# Reading a nanobody interface on an acidic helical bundle

The target is a four-helix bundle protein from Alistipes sp.; the chain shown may be one domain of a longer protein.

Target sequence: MALTEQLPIYRCALRLTAQVAPLIRNFSKHYKYSLGGRLLDLCLDLPELIFDANSHYDKVPYLEELLRRLQRLRMLFNVCLDQRELSERQYAPVAMTLDEIGRQATAWRDKFGRESRQRAEQRAAYVESRIEQIVREMVAERLDGLGETDRDKQ

The binder is a nanobody, a single antibody domain that reaches its target mainly through three loops. Its residues are numbered sequentially along the chain shown, not by an antibody scheme.

Starting binder sequence: QVQLVESGGGLVQAGGSLRLSCAVSGRTYTVRRVGWFRQAPGKEREFVAGIRKVLSITYVADSAKGRFTISRDNAKNSVYLQMDSLKPEDTALYYCAASLIIGPGLYIRPSEYHYWGQGTQVTVSS

The predicted pose of the binder on its target:
């Protein structure tokens, strides 16, 4: 299992925080600690959720939570644009980073889902095959021409 | 800047309960974890329980497991330590502390915490 710090999605999440912090420093005092605080809070949530996903076998709950936090970030940035605390030019690179994190989180969730289904199918097939083998062995013992007569008389 | 103020300490008989509160103020969005530590006279400060902001994941030290519960109230920016079945060896000055660190680990060392409260005294009589 790769260290979380080495994951491209983790590096993207750290880059997002690095992009957003300077923008919030320039917010008006009215919004800096309210709207700006919420934005930084959500940015800092992302690396922790990526850690959770990388540290657990069932990754889906953590990746879905990550995707929800990304959508909340997008909504809050739209408010920042509406309130003119942020220009479209300033937001453009942030939007690109949000989209990249989203694409990687979705790909990671979908890859894990396919692999889990495949393993479950393989396990079911193995169990079915093993049961089938046991049944064939039991039938063969009962119908064994030599064993069938000897076993019955004894 | 982050400020933490503990309350709820006091004198209680063995087997009793207390609920400690930690009010967190200032730049609260930077706080990633809150932990409770305690220090008895002549001993080093030791970890008691901690709570991570994201998903409210908790960890309780072995000495308090099953007796102490940590929780938080986002609306009040407060973290609570519910202490049940108290023993005389729980007597100590209890501190809450905030960590800004993101990363792996249980965060049980005082050096991993950046802001500290003044402490609240818990005394358990036999």
């Amino acid at each position: 299992m790769a260290l979380t710090e080495q994951l491209p999605i983790y590096r993207c999440a750290l880059r997002l925080t690095a992009q957003v912090a300077p923008l919030i420093r320039n917010f008006s005092k009215h919004y800096k600690y309210s709207l700006g605080g919420r934005l930084l809070d959500l940015c800092l949530d992302l690396p922790e959720l990526i850690f959770d996903a990388n540290s657990h076998y069932d990754k889906v709950p953590y990746l879905e939570e990550l995707l929800r936090r990304l959508q909340r970030l997008r909504m809050l940035f739209n408010v920042c644009l509406d309130q003119r605390e942020l220009s479209e030019r300033q937001y453009a690179p942030v939007a690109m980073t949000l989209d990249e994190i989203g694409r990687q989180a979705t790909a990671w969730r979908d890859k894990f889902g396919r692999e889990s289904r495949q393993r479950a199918e393989q396990r079911a097939a193995y169990v079915e095959s093993r049961i089938e083998q046991i049944v064939r062995e039991m039938v063969a013992e009962r119908l064994d021409g030599l064993g069938e007569t000897d076993r019955d008389k004894q | 800047q982050v400020q933490l103020v503990e309350s709820g300490g006091g004198l209680v008989q063995a087997g009793g309960s207390l609920r400690l509160s930690c009010a967190v103020s200032g730049r609260t969005y930077t706080v990633r974890r809150v932990g409770w530590f305690r220090q008895a006279p002549g001993k080093e400060r030791e970890f008691v329980a901690g709570i991570r902001k994201v998903l409210s994941i908790t960890y309780v030290a072995d000495s308090a497991k099953g007796r102490f519960t940590i929780s938080r109230d986002n609306a009040k920016n407060s973290v609570y330590l519910q202490m049940d079945s108290l023993k005389p060896e729980d007597t100590a000055l209890y501190y809450c502390a905030a960590s800004l660190i993101i990363g792996p680990g249980l965060y049980i060392r005082p050096s991993e915490y950046h802001y500290w409260g003044q402490g609240t005294q818990v005394t358990v009589s036999s």

## The site on the helices

All structures and binding outcomes described here were computed with a model, not measured, and whether any of these designs really binds is unknown.

The modelled site lies on helices and mixes acidic residues with greasy ones. In the binder's first loop, Tyr29 packed against the target's Gly37 and Leu40, while Arg32 paired with the acids Asp41, Asp45 and Glu48, packed on Leu44 and hydrogen-bonded to that leucine's backbone. In the second loop, Arg52 met Glu48 and Asp52, Lys53 paired with Asp41, Val54 sat among Asp45, Glu48 and Leu49, and Leu55 lay against Leu49, Tyr62 and Glu65. In the third, Ile102 packed on Leu44 and Pro104 on Phe51.

Each round altered the best design so far, called the baseline. When a round came out ahead, all its replacements were carried forward; otherwise the baseline stood.

## First loop against the acidic helix

Round 1 made one replacement, arginine 32 to asparagine. With it, the binder was predicted to bind the target far less avidly, and the baseline stood. Arg32 had paired with the target's Asp41, Asp45 and Glu48. Asparagine is shorter and uncharged, so the likely reason is that three acids lost their positive partner. The model found no dependable placement for the altered complex, so its new contacts cannot be read.

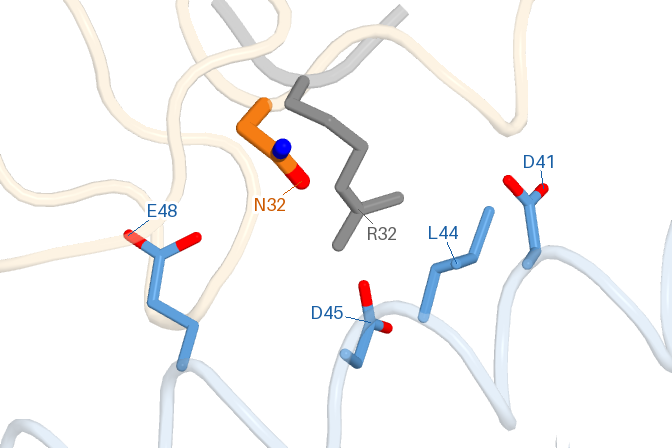
Close-up of arginine 32 to asparagine beside the target's Asp41, Leu44, Asp45 and Glu48, with the old side chain gray, the new one orange and the target's residues blue. The close-ups each come from a single predicted structure, whose polar contacts are dashed; the text goes by what most predictions agree on, which may be fewer bonds.

Round 2 combined tyrosine 29 to phenylalanine, arginine 32 to glutamic acid, lysine 53 to arginine and glycine 103 to phenylalanine. When these were introduced, the complex was predicted to be far weaker, and none was kept. The clearest suspect is residue 32, where a negative side chain would face the target's acids and probably be repelled. Lys53 had also paired with Asp41, a role arginine could in principle fill, while Gly103 had no steady contact. The four were never separated, and the modelled pose was unreliable.

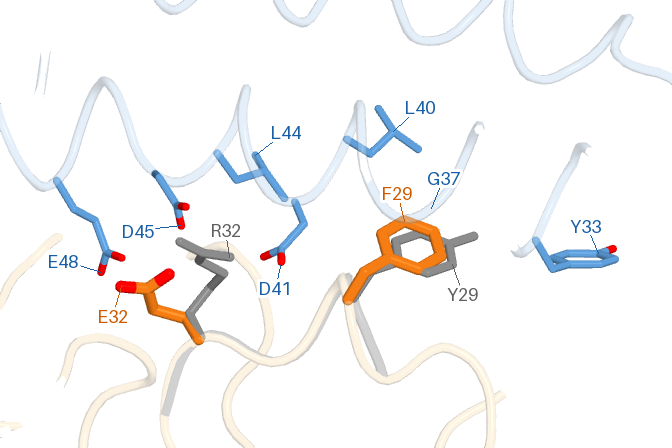
Close-up of arginine 32 to glutamic acid and tyrosine 29 to phenylalanine, laid onto the earlier design's pose, near the target's Leu40, Asp41, Asp45 and Glu48.

## Third loop beside Phe51

Round 3 replaced glycine 103 with serine. The substitution was predicted to be roughly neutral with respect to affinity for the target, and the baseline was left unchanged. Glycine, which has no side chain, had made no steady contact; serine only grazed the target's Phe51. Nearby, the binder's Ile102 lost its packing on Leu44. A small polar group has little to offer an aromatic ring, which may be why the new contact brought no visible gain.

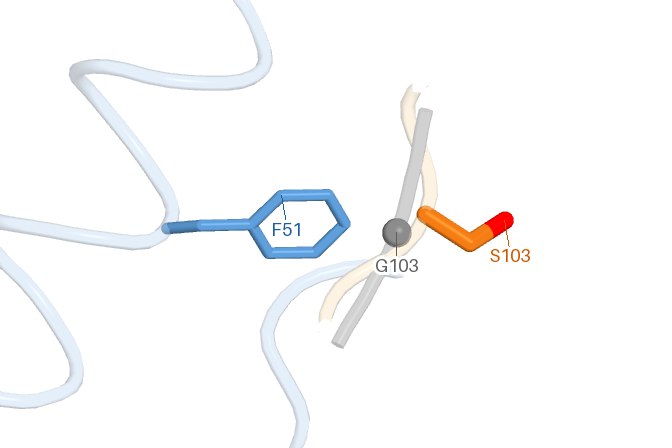
Close-up of glycine 103 to serine beside the target's Phe51.

Round 4 combined arginine 32 to histidine, arginine 52 to glutamine, isoleucine 102 to lysine and proline 104 to valine. Within the binding region, this set was predicted to disfavor binding to the target strongly, and the baseline stood. Two arginines that had paired with target acids were gone, and histidine and glutamine are weaker or absent as positive charges. That loss is a plausible cause, but the set also disturbed Ile102 on Leu44 and Pro104 on Phe51. With no trustworthy pose, the blame cannot be divided.

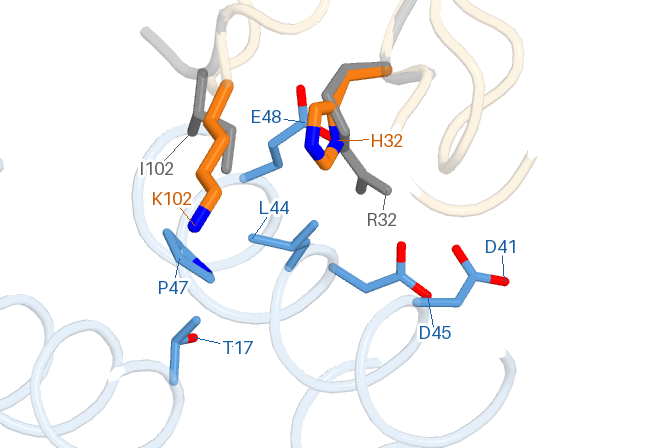
Close-up of isoleucine 102 to lysine and arginine 32 to histidine, laid onto the earlier design's pose, near the target's Asp41, Leu44, Asp45 and Glu48.

Round 5 replaced leucine 106 with glutamic acid. For this replacement and binding to the target, the predicted direction was upward, and it became part of the baseline. Neither side chain touched the target steadily, so any benefit must be indirect. Elsewhere, the binder's Arg52 gained a salt bridge with Glu48 and Ile102 gained packing on Phe51, while Arg32 lost its hydrogen bond to the backbone of Leu44. The contacts do not show how residue 106 would bring about these shifts.

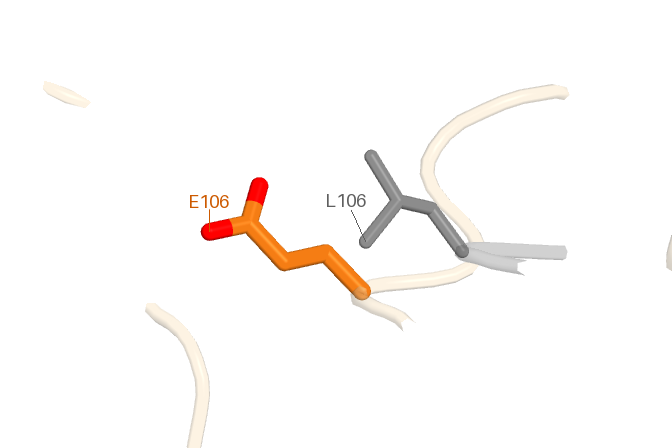
Close-up of leucine 106 to glutamic acid, with no target residue close enough to be drawn.

## Second loop near Glu48 and Asp52

Round 6 replaced arginine 52 with asparagine. With this change, the binder was predicted to bind the target far less avidly, and the baseline stood. In the baseline, Arg52 held salt bridges with both Glu48 and Asp52 of the target. Asparagine is polar but neutral, so it could not replace that charge pairing, which probably explains much of the drop. The model gave no reliable pose in which to look for substitute contacts.

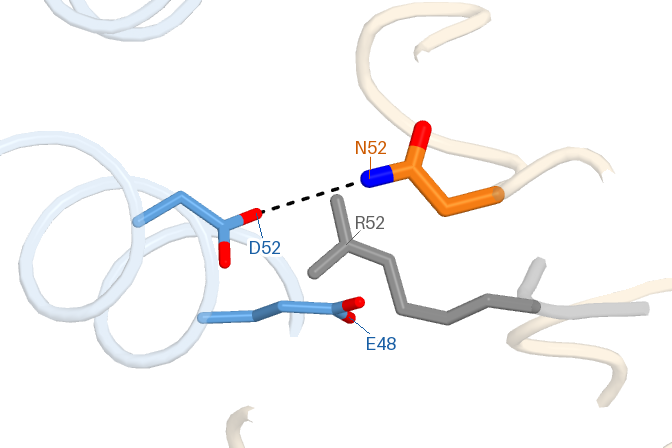
Close-up of arginine 52 to asparagine beside the target's Glu48 and Asp52.

Round 7 combined threonine 30 to leucine, valine 34 to methionine, leucine 55 to asparagine and leucine 100 to threonine. When these were introduced, the complex was predicted to be tighter, and all four joined the baseline. Only residue 55 had touched the target: leucine had packed on Leu49, Tyr62 and Glu65, whereas asparagine made just a slight contact with Asp52. Meanwhile, the backbone of the binder's Val54 gained a hydrogen bond to Arg69. A polar side chain may suit the charged surroundings, but no round isolated it, so credit belongs to the set.

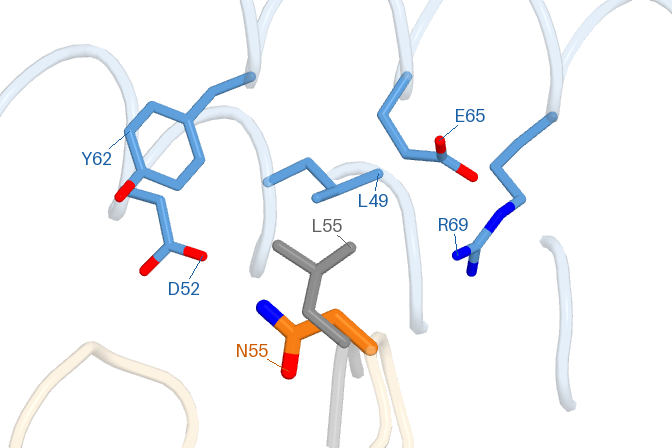
Close-up of leucine 55 to asparagine near the target's Leu49, Asp52, Tyr62, Glu65 and Arg69.

## First and third loops together

Round 8 combined tyrosine 29 to glutamic acid, arginine 32 to lysine, isoleucine 102 to tyrosine and proline 104 to tryptophan. The combined substitution was predicted to reduce affinity for the target greatly, and it was dropped. Tyr29 now packed on Leu40 and Asp41, so a glutamic acid there would bring negative charge toward an acid, a likely penalty. Lysine kept the positive charge at residue 32, yet the set still fell. Ile102 had by then settled against Pro47, Glu48 and Phe51, and Pro104 against Phe51; the unreliable pose leaves their shares unknown.

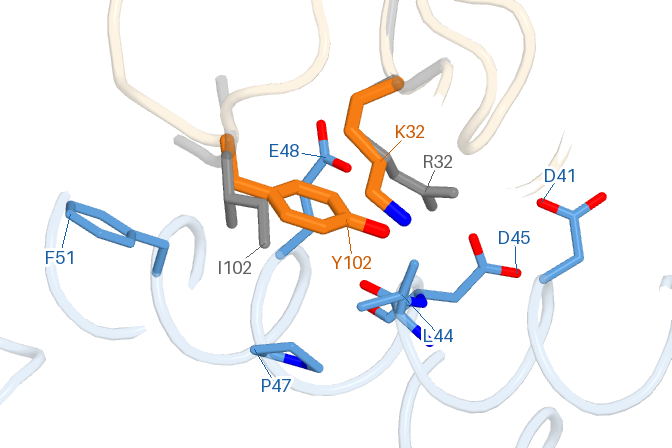
Close-up of isoleucine 102 to tyrosine and arginine 32 to lysine, laid onto the earlier design's pose, near the target's Asp41, Asp45, Glu48 and Phe51.

Round 9 combined arginine 32 to asparagine, lysine 53 to aspartic acid, asparagine 55 to tyrosine and isoleucine 102 to asparagine. Within the binding region, the set was predicted to disfavor binding to the target strongly, and the baseline stood. It removed two positive charges that had paired with target acids and put a negative one in place of Lys53, opposite Asp41. Lost attraction and new repulsion are the likeliest reasons. The changes at residues 55 and 102 cannot be judged separately, and no dependable pose emerged.

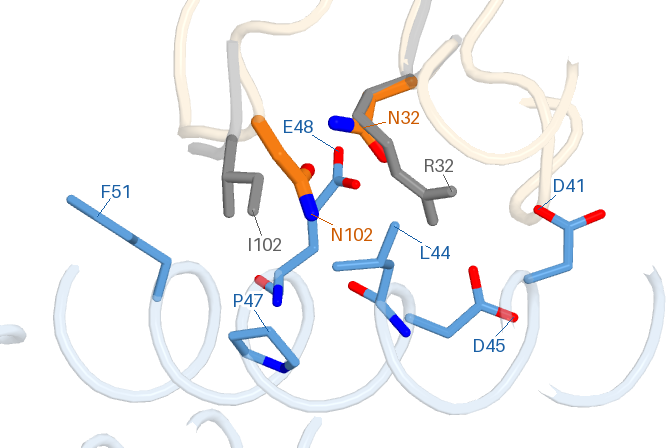
Close-up of isoleucine 102 to asparagine and arginine 32 to asparagine, laid onto the earlier design's pose, near the target's Asp41, Asp45, Glu48 and Phe51.

## Second and third loops, position by position

Round 10 replaced glycine 103 with aspartic acid. For this replacement and binding to the target, the predicted direction was sharply downward, and the baseline stood. Gly103 had lightly touched the target's Glu48 and Phe51; aspartic acid kept only a faint contact with Phe51. A negative side chain near Glu48 is probably unwelcome, although so small a change in contacts does not fully account for so large a fall.

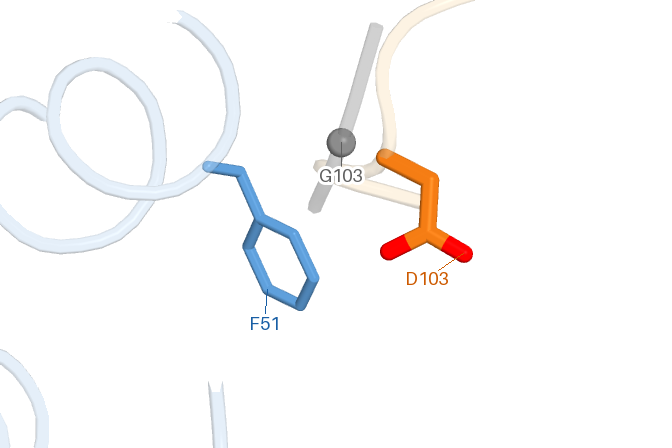
Close-up of glycine 103 to aspartic acid beside the target's Phe51.

Round 11 combined lysine 53 to arginine, valine 54 to isoleucine, asparagine 55 to leucine and arginine 109 to tyrosine. With these, the binder was predicted to bind the target far less avidly, and the baseline stood. Arg53 kept the salt bridge with Asp41 but not the packing. Ile54 still packed on Asp45, Glu48 and Leu49, but its backbone lost the hydrogen bond to Arg69. Leu55 packed on Tyr62 and Glu65, residue 109 touched nothing steadily before or after, and Arg32 lost its pairing with Asp41. These losses may have outweighed the added greasy contact, but no single change can be blamed.

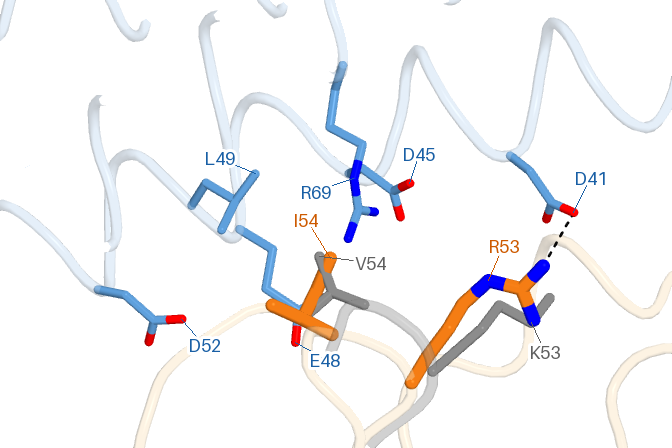
Close-up of valine 54 to isoleucine and lysine 53 to arginine near the target's Asp41, Asp45, Glu48, Leu49 and Arg69.

Round 12 replaced isoleucine 102 with tyrosine. When it was introduced, the complex was predicted to be far weaker, and isoleucine stayed. On contacts alone this is puzzling: tyrosine still packed on the target's Pro47, Glu48 and Phe51, and added a hydrogen bond to Tyr10. Tyrosine is larger and more polar than isoleucine, which may fit this spot poorly, but the listed contacts do not explain the result.

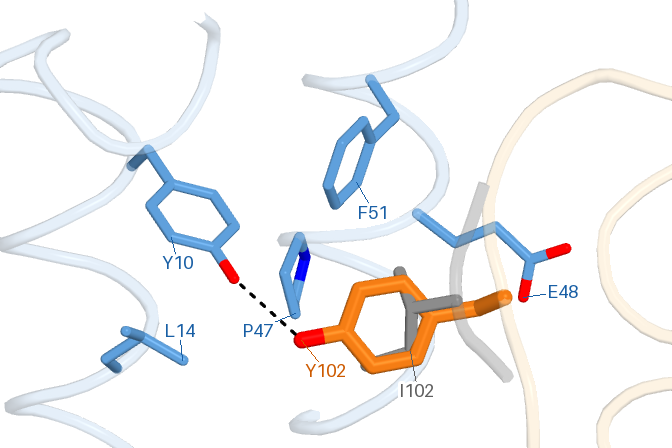
Close-up of isoleucine 102 to tyrosine near the target's Tyr10, Pro47, Glu48 and Phe51.

Round 13 replaced arginine 52 with alanine. The substitution was predicted to reduce affinity for the target greatly, and the baseline stood. Arg52 had bridged to Glu48 and Asp52, and alanine's small, uncharged side chain can do neither. As with asparagine at this position, the missing positive charge is the simplest explanation. Here too the modelled pose was too uncertain to interpret.

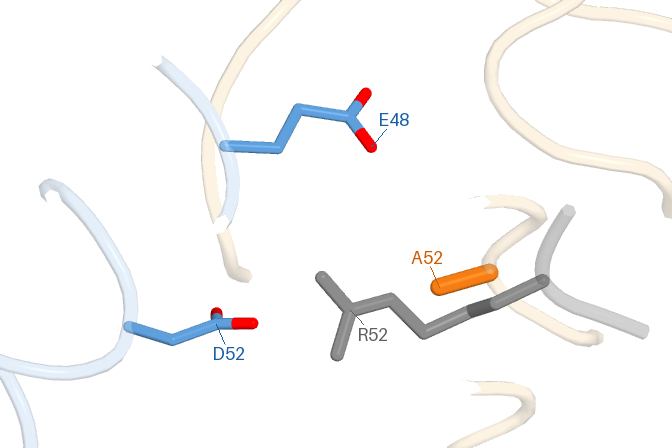
Close-up of arginine 52 to alanine beside the target's Glu48 and Asp52.

## Across the three loops again

Round 14 combined tyrosine 29 to phenylalanine, lysine 53 to arginine, valine 54 to isoleucine and histidine 114 to aspartic acid. Within the binding region, the set was predicted to disfavor binding to the target strongly, and none was retained. Three of the replacements were conservative: one aromatic for another, one positive residue for another, and one greasy residue for a slightly larger one. His114 had no steady contact. The old contacts therefore do not reveal which change mattered, and the new pose was not dependable enough to help.

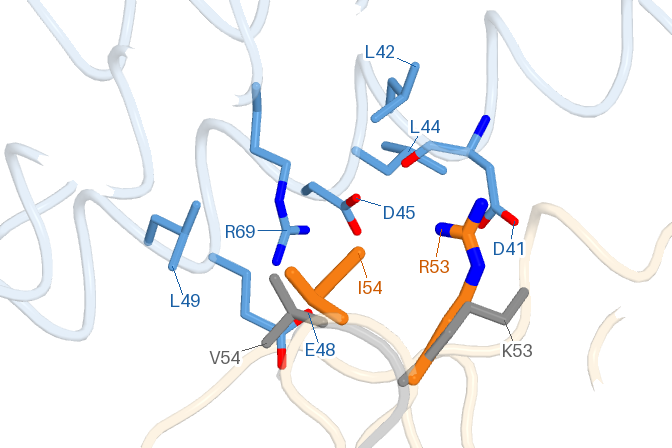
Close-up of valine 54 to isoleucine and lysine 53 to arginine, laid onto the earlier design's pose, near the target's Asp41, Asp45, Glu48, Leu49 and Arg69.

Round 15 replaced arginine 32 with phenylalanine. For this replacement and binding to the target, the predicted direction was steeply downward, and arginine stayed. Phenylalanine could in principle have packed on Leu44, as arginine did, but it carries no charge for Asp41, Asp45 and Glu48. Losing those pairings is the probable reason, though no reliable pose showed where the ring would go.

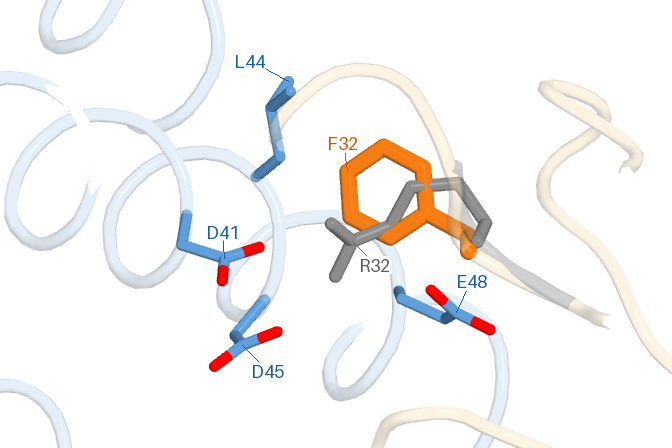
Close-up of arginine 32 to phenylalanine, laid onto the earlier design's pose, near the target's Asp41, Leu44, Asp45 and Glu48.

Round 16 replaced glycine 103 with tryptophan. With it, the binder was predicted to bind the target less avidly, a plain loss rather than a severe one, and the baseline stood. Tryptophan packed on Phe51, a more substantial contact than glycine's light touch, yet the whole binder shifted on the target. The bulky side chain was probably too large for the original arrangement, so one aromatic contact was gained at the expense of the overall fit.

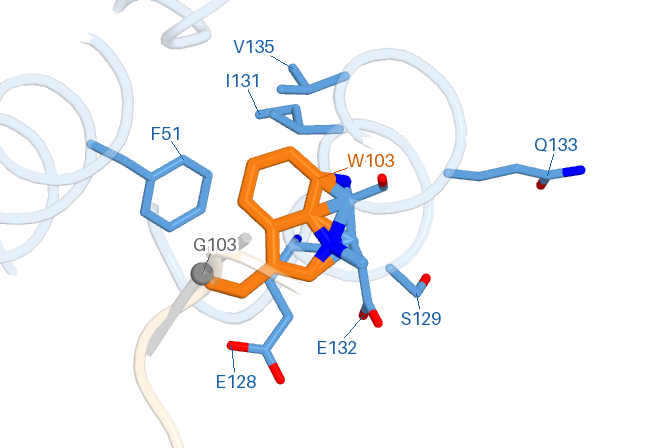
Close-up of glycine 103 to tryptophan, with the old binder laid onto the new pose, near the target's Phe51, Glu128 and Glu132.

Round 17 replaced valine 54 with arginine. When it was introduced, the complex was predicted to be far weaker, and valine stayed. Val54 had packed on Asp45, Glu48 and Leu49 while its backbone hydrogen-bonded to Arg69. Positive charge might seem attractive beside two acids, but arginine is much larger than valine and would sit close to the target's own Arg69. Crowding or repulsion could each contribute; without a dependable pose, neither can be confirmed.

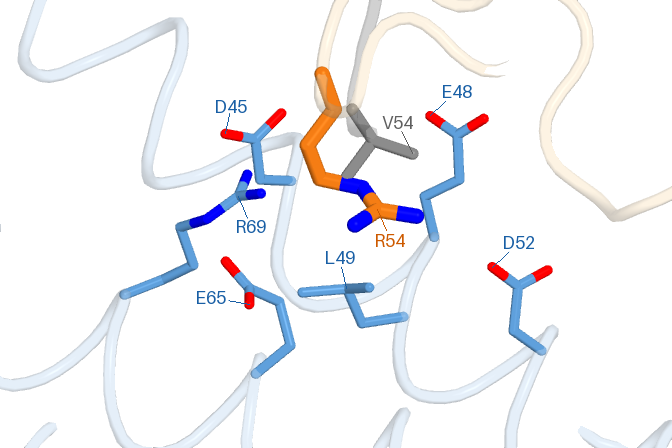
Close-up of valine 54 to arginine, laid onto the earlier design's pose, near the target's Asp45, Glu48, Leu49 and Arg69.

Round 18 replaced tyrosine 107 with arginine. The substitution was predicted to enhance affinity for the target, and it was carried forward. Neither tyrosine nor arginine touched the target steadily. The one recorded gain was at the binder's Gly103, whose backbone formed a hydrogen bond to Glu48. An indirect effect on the loop is possible, but the contacts do not establish how residue 107 would produce it.

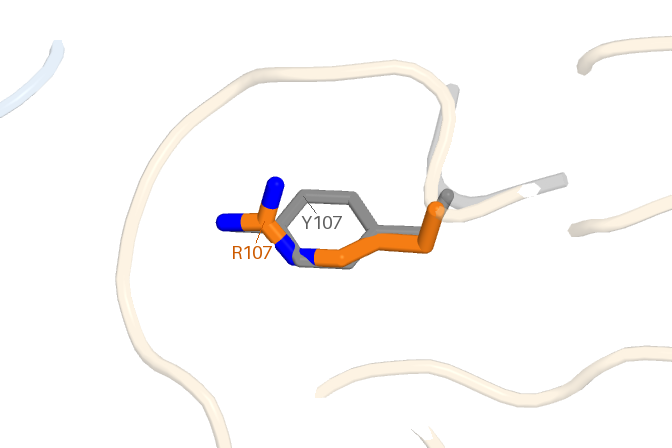
Close-up of tyrosine 107 to arginine, with no target residue close enough to be drawn.

## The assembled interface

The best design was the one that emerged from round 18. It carried six replacements relative to the start: threonine 30 to leucine, valine 34 to methionine, leucine 55 to asparagine, leucine 100 to threonine, leucine 106 to glutamic acid and tyrosine 107 to arginine. It was predicted to bind far better than the starting design, with a confidently modelled interface.

Best binder sequence: QVQLVESGGGLVQAGGSLRLSCAVSGRTYLVRRMGWFRQAPGKEREFVAGIRKVNSITYVADSAKGRFTISRDNAKNSVYLQMDSLKPEDTALYYCAASTIIGPGERIRPSEYHYWGQGTQVTVSS

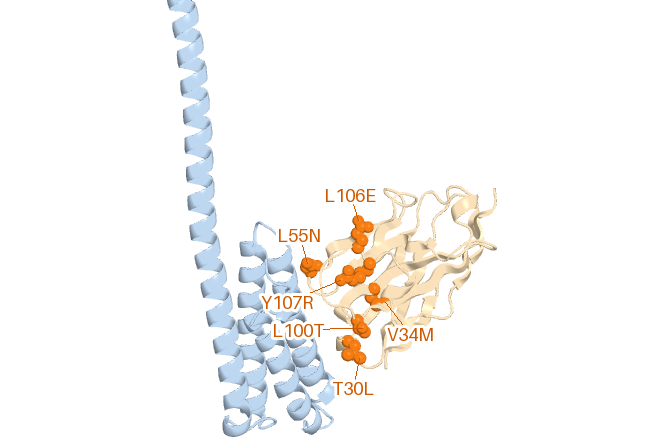
The whole final complex, with the target pale blue, the binder pale orange and the side chains that differ from the start shown as orange spheres.

## What this target wants from a binder

The predictions favor positive charge facing the acidic helix. Arginine 32 is the clearest case: asparagine and phenylalanine each failed there alone, and glutamic acid, histidine and lysine failed within sets. Lysine's failure is a caution that charge alone may not suffice. Arginine 52, opposite Glu48 and Asp52, looks similarly important, since neither asparagine nor alanine could stand in for it. Lysine 53 pairs with Asp41 and is best kept; arginine there appeared only in losing sets, so its own effect is unknown.

Between the charges, the predictions favor compact, greasy side chains. Valine 54 should stay, as arginine was heavily penalized and isoleucine appeared only in losing sets. Isoleucine 102 suits Pro47, Glu48 and Phe51 better than tyrosine, even though tyrosine made an extra hydrogen bond. Tyrosine 29 and proline 104 make useful-looking contacts, but their replacements were never tried alone.

Glycine 103 is best left small: serine was tolerated, tryptophan cost affinity and aspartic acid cost much more. Asparagine 55 belongs to a winning set, without proof that it was responsible. Residues 106 and 107 show that positions without direct contact can still matter, with glutamic acid and arginine respectively favored there. Above all, the predictions advise against removing the arginines that meet the target's acids, placing negative charge beside those acids, or judging a replacement only by the contacts it adds.